# Substitutions in a nanobody designed against a Blautia helix-turn-helix protein

The target was a helix-turn-helix domain-containing protein from Blautia, possibly a single domain of it.

Target sequence: VYKRQTFHRNFNQYLNDARLNYACHRLENTSDSITNICLDSGFESQRTFNRVFKERYKISPSDYRSTCLKDMLS

Starting nanobody, numbered sequentially along the chain: QVQLVESVGGLVQPGDSLRLSCAASGPHLFRYILAWFRQVPGKEREFVSHIFVSGYAEYADSVEGRFTISRDSAKRTVYLQMNTLAPEDTAAYYCAAALPSGGSLTDAEDYESWGQGTLVTVSS

The two are predicted to dock like this:
Amino acid sequence: VYKRQTFHRNFNQYLNDARLNYACHRLENTSDSITNICLDSGFESQRTFNRVFKERYKISPSDYRSTCLKDMLS
Amino acid sequence: QVQLVESVGGLVQPGDSLRLSCAASGPHLFRYILAWFRQVPGKEREFVSHIFVSGYAEYADSVEGRFTISRDSAKRTVYLQMNTLAPEDTAAYYCAAALPSGGSLTDAEDYESWGQGTLVTVSS
């Protein structure tokens, strides 16, 4: 069913994928606050950002940043 | 692109344990969900387990309680501990990787990178 589903995902899923890719880039490459990254990524609230991010990555944005730093140093 | 190489599998007896490993390399590996699938000749690849960078893991019903997936970020390796093996576990085992998405990530088509596979045989 699904390589074709990739082309049939609703617009909201694609928008959130783009937002989260941008947020991951900022989390990995800057020390900017989670609040600023949330807003710059296009989320209207940090509550929504944290929920969507955790749903997708199964980890909070702050813990994601900590995991990324630990992986880079190892 | 992420590259994946499975360890050598083996021939074991029913009730035995076996641990598979998969060495992963590539950019931004920590973003990827790592997974194990298996395939019996004549059938589609079947989901076994996957694990997120957080350590959150899910299992197919047929292996839950017997198999454990884990990952070691320092060694860039994902493992599958297989306990209480039975003849029905005989298959080629594949390591796979995908970026997180909104889907369940339990279908082989969800995964973009694959190892070459390793054979596990449980004698009958």

All structures and binding outcomes described here were computed, and none was measured.

## F52E and P100F

According to the structural model, F52E with P100F decreased binding relative to the starting design. In the binder, F52 of CDR2 had rested against target Y57 and K58, and P100 of CDR3 against target R56 and Y57. The variant could not be placed reliably, and the two effects were inseparable.

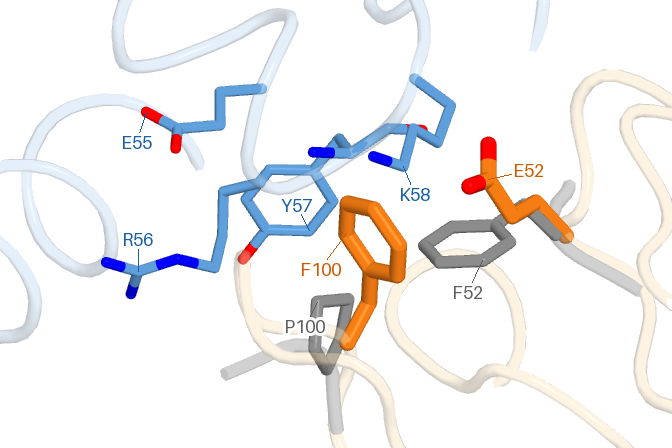
F52E and P100F overlaid on the earlier pose near target R56, Y57 and K58, with old side chains gray, new ones orange and target residues blue. Only one of the repeated predictions is pictured each time, with dashes for its possible hydrogen bonds; the description keeps to bonds found in a majority of the models.

## R31D and Y56F

With R31D and Y56F included, the binder was predicted to underperform the current lead, still the starting design. Binder R31 in CDR1 had formed a salt bridge with target E28, while binder Y56 in CDR2 lay against target K58. Aspartate could plausibly repel E28, but no dependable pose emerged and neither substitution was isolated.

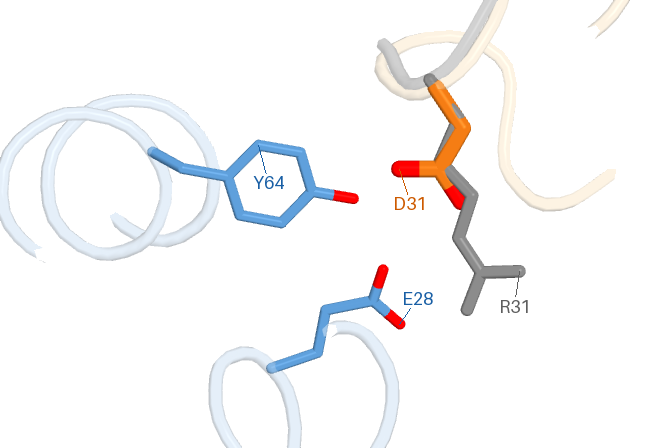
R31D overlaid on the earlier pose near target E28 and Y64.

## F52R

F52R appeared to weaken predicted binding and left the binding geometry uncertain. Arginine replaced the ring that had met target Y57 and K58, suggesting that this site suited an aromatic surface better than a positive charge beside a lysine.

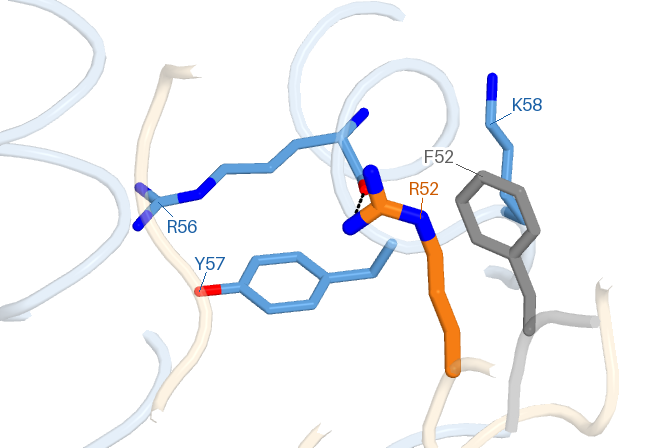
F52R with target R56, Y57 and K58.

## S54G

In the model, S54G increased binding, and this variant became the current lead. The CDR2 serine had contacted target K58 and I59 and hydrogen-bonded to the K58 backbone, whereas glycine only grazed I59. These losses did not explain the gain, although glycine may have allowed a more favorable loop conformation.

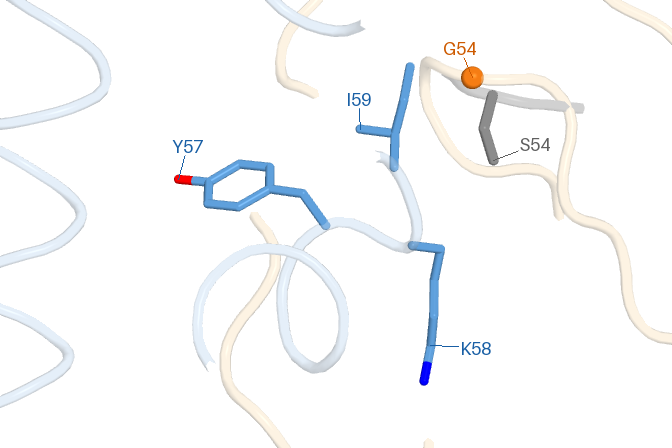
S54G with target Y57, K58 and I59.

## F30E and Y56F

A binder carrying F30E and Y56F was expected to fall short of the current lead. F30 in CDR1 had contacted target E28, Y64, C68 and D71. Glutamate lost D71 and brought a like charge near E28, a plausible liability. Binder F56 still met target K58, and binder R31 gained contact with target C24.

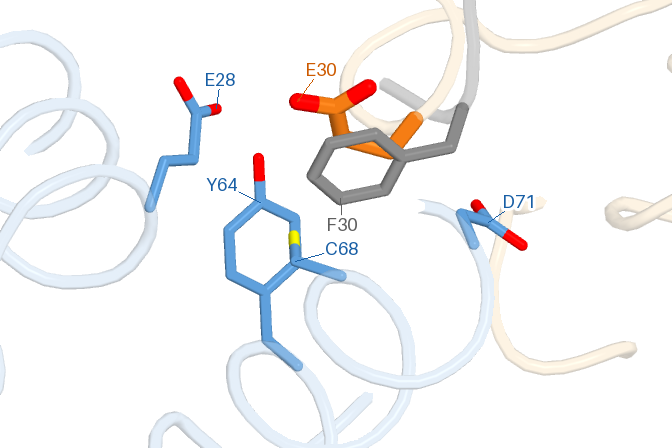
F30E with target E28, Y64, C68 and D71.

## G102D and D110Y

G102D with D110Y, both in CDR3, seemed to help predicted binding, and both were carried forward. Where glycine had only brushed target R56, D102 formed a salt bridge with it and a hydrogen bond to target Q13, despite approaching the like-charged target D17. Y110 lightly touched target Q5 and F7, where aspartate had made no stable contact. Binder S73 also reached target D71.

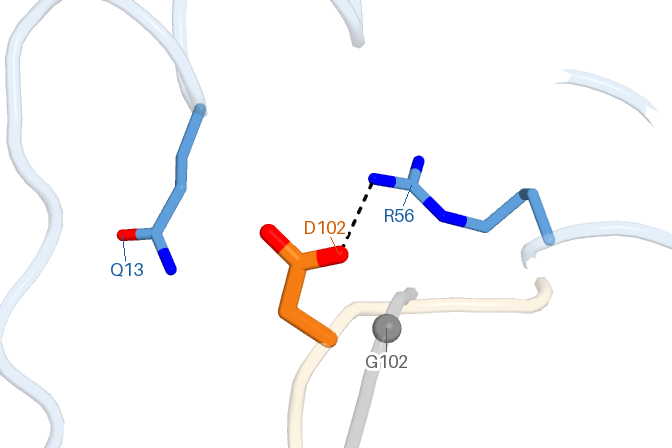
G102D with target Q13 and R56.

## Y110R

According to the model, Y110R left binding essentially unaffected, and the current lead retained tyrosine. Arginine gave up the faint contacts with target Q5 and F7 and formed no lasting replacements, implying that they had contributed little.

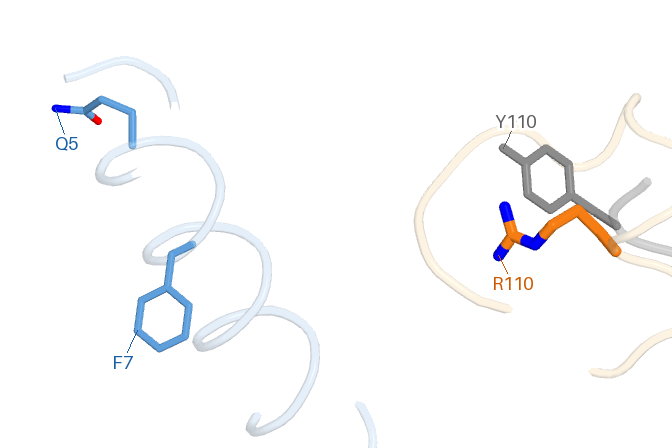
Y110R with target Q5 and F7.

## F30H and S101I

With F30H and S101I present, the binder was predicted to outbind the current lead, which it replaced. H30 kept phenylalanine's contacts with target Y64, C68 and D71, lost T67 and added a hydrogen bond to D71. A compact polar ring may have suited this acidic neighbor, though its effect was not isolated.

In CDR3, I101 grazed target R56, as serine had, and also R9. Binder R31 gained target C24, S73 lost its contact with target D71, and D102 no longer lay near target D17.

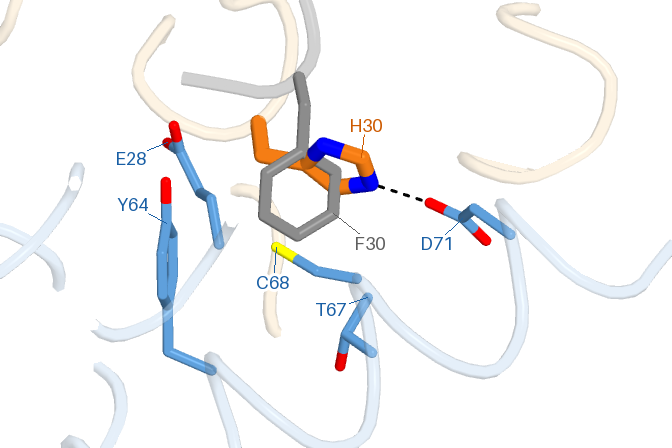
F30H with target E28, Y64, C68 and D71.

## H30Y and I101R

H30Y with I101R appeared to harm predicted binding severely. Tyrosine met target E28, C68 and D71 but lost Y64 and the hydrogen bond to D71. Binder R101 approached target R9, probably an unfavorable pairing of positive charges. Binder D102 gained a backbone hydrogen bond with target D17 but lost its R56 salt bridge, and the bond from binder A74 to target D71 disappeared. Either substitution could have been responsible.

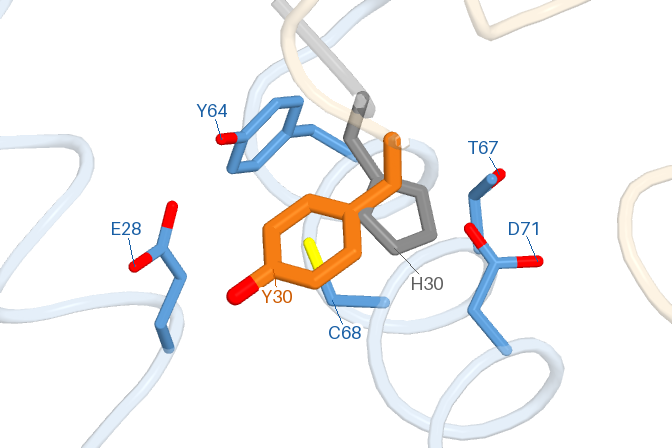
H30Y with target E28, Y64, C68 and D71.

## V53F

The structural model indicated that V53F decreased binding. The CDR2 valine had contacted target Y64, and phenylalanine extended to T67, C68 and D71 as well. However, binder H30 exchanged its hydrogen bond to target D71 for one to E28, suggesting that the larger ring had crowded it aside.

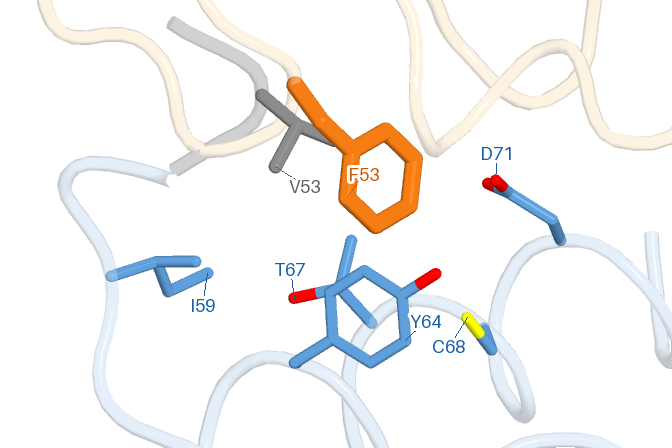
V53F with target Y64, T67, C68 and D71.

## H30F and G54P

A binder containing H30F and G54P was expected to perform far below the current lead, and no trustworthy pose was obtained. Phenylalanine could not supply histidine's hydrogen bond to target D71, but earlier leads had accommodated it. Proline may therefore have contributed by constraining the backbone beside target I59.

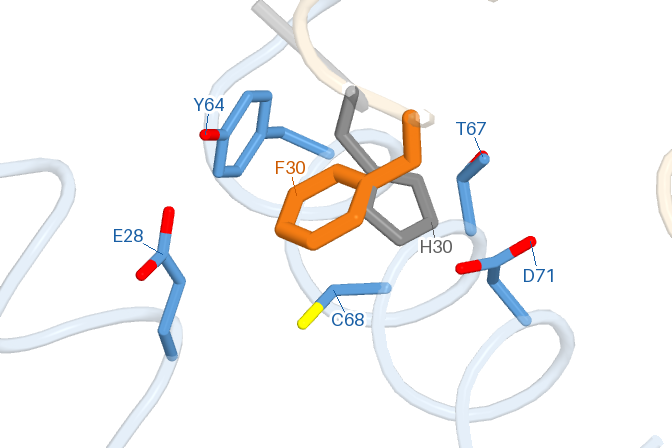
H30F with target Y64, C68 and D71.

## P100S

P100S seemed highly damaging to predicted binding, leaving the binder's placement unresolved. Proline had fitted against target R56 and Y57. Its ring probably provided both a compact nonpolar surface and a fixed CDR3 shape, which serine could not reproduce.

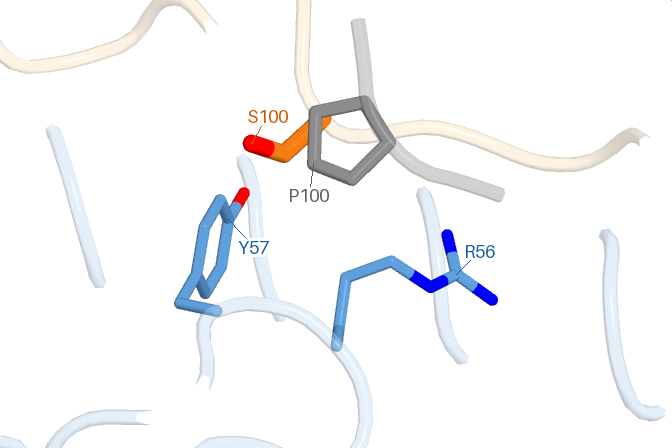
P100S with target R56 and Y57.

## D102G

In the model, the reversion D102G left binding about the same, and the current lead kept aspartate. The salt bridge with target R56 gave way to a glancing contact, so it appeared dispensable in this background. Because Y110 had also proved replaceable, the earlier joint gain could not be assigned to either residue.

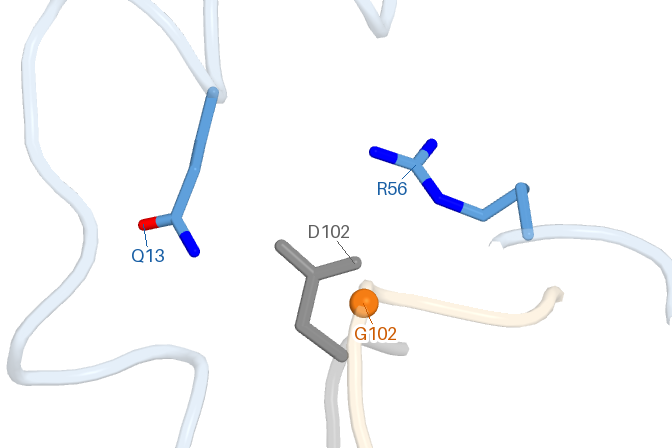
D102G with target Q13 and R56.

## F52V and V53I

With F52V and V53I included, the binder was predicted to underperform the current lead by a wide margin, and its pose was unreliable. Valine removed the ring beside target Y57 and K58, while isoleucine enlarged the side chain facing target Y64. The result was consistent with a need for F52 but did not establish isoleucine's own effect.

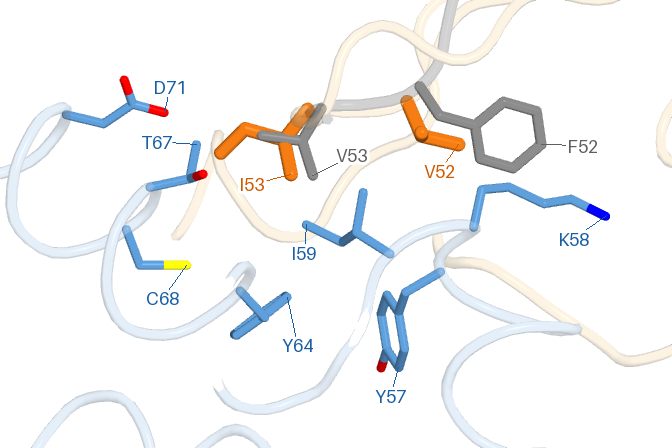
F52V and V53I with target Y57, K58 and Y64.

## V53L

V53L appeared to strengthen predicted binding greatly, and this variant became the current lead. Leucine preserved valine's contact with target Y64 and added T67. Unlike phenylalanine, it stopped short of target C68 and D71, and so probably filled nonpolar space without disturbing binder H30.

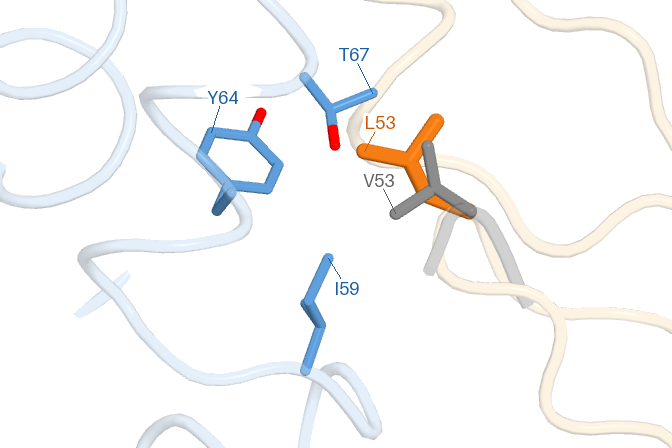
V53L with target I59, Y64 and T67.

## H28F and I101V

According to the model, H28F with I101V sharply decreased binding. Both old and new residues made only marginal contact, binder position 28 in CDR1 with target E28 and position 101 with target R56, so local contacts did not explain the decline. An indirect effect was possible, since binder H30 switched its hydrogen bond from target D71 to E28 and binder S73 also lost its bond to D71.

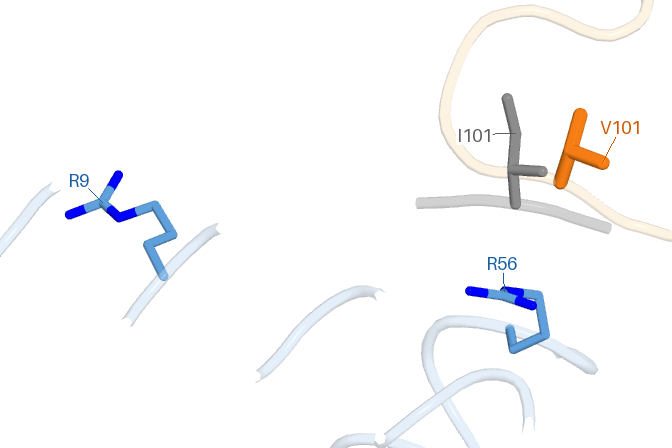
I101V with target R9 and R56.

## H30I and S104L

A binder carrying H30I and S104L was expected to fall far behind the current lead. I30 contacted target Y64, T67 and C68 but could not hydrogen-bond to D71. Binder S73 and A74 also lost their bonds to D71, and R31 lost target C24, although binder R76 gained a salt bridge with D71. Position 104 in CDR3 made no persistent contact with either side chain, making H30I the likelier, though unproven, cause.

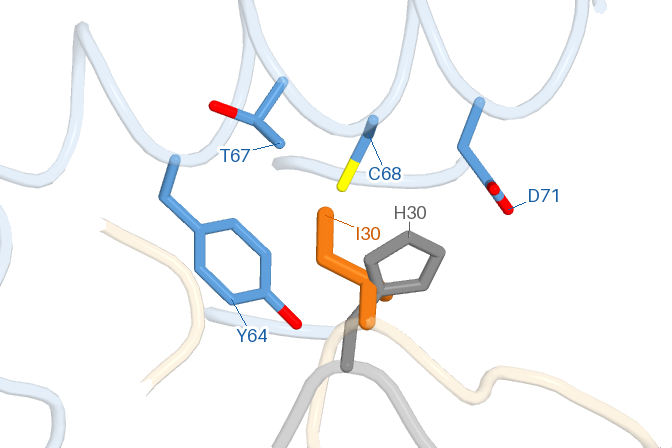
H30I with target Y64, T67, C68 and D71.

## The resulting design and the target's preferences

The best design combined F30H, V53L, S54G, S101I, G102D and D110Y. It was predicted to bind far better than the starting nanobody, with a confidently modelled interface.

Final sequence: QVQLVESVGGLVQPGDSLRLSCAASGPHLHRYILAWFRQVPGKEREFVSHIFLGGYAEYADSVEGRFTISRDSAKRTVYLQMNTLAPEDTAAYYCAAALPIDGSLTDAEYYESWGQGTLVTVSS

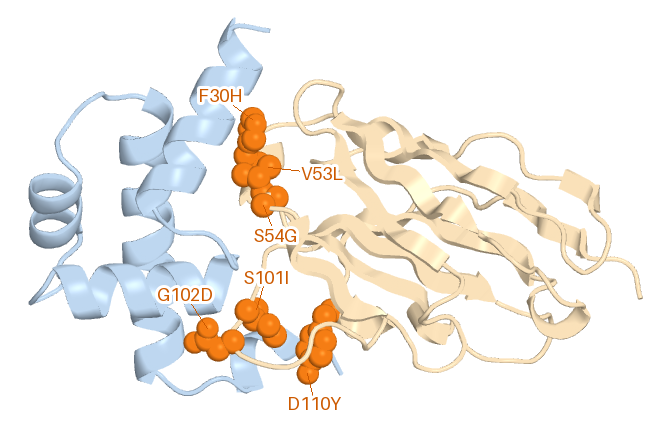
The final complex, with the target pale blue, the binder pale orange and side chains differing from the start as orange spheres.

The predictions favored close nonpolar packing against target R56, Y57 and K58, supplied by proline at binder position 100 and phenylalanine at 52. Binder Y56 also lay against K58, and glycine was preferred to serine at 54. Facing target Y64 and T67, position 53 was best served by the medium-sized aliphatic leucine.

Around the acidic target residues, the predictions favored polar partners. Binder R31 paired with E28, while H30 and the framework residues S73 and A74 hydrogen-bonded to D71. Histidine at 30 was never tested alone, but every posed variant that lost its bond to D71 fared worse. Binder positions 102 and 110 were more tolerant.

The clearest changes to avoid were arginine at binder position 52, serine at 100 and a bulky ring at 53. Paired substitutions argued more tentatively against proline at 54, acidic side chains near target E28 and a positive charge near target R9.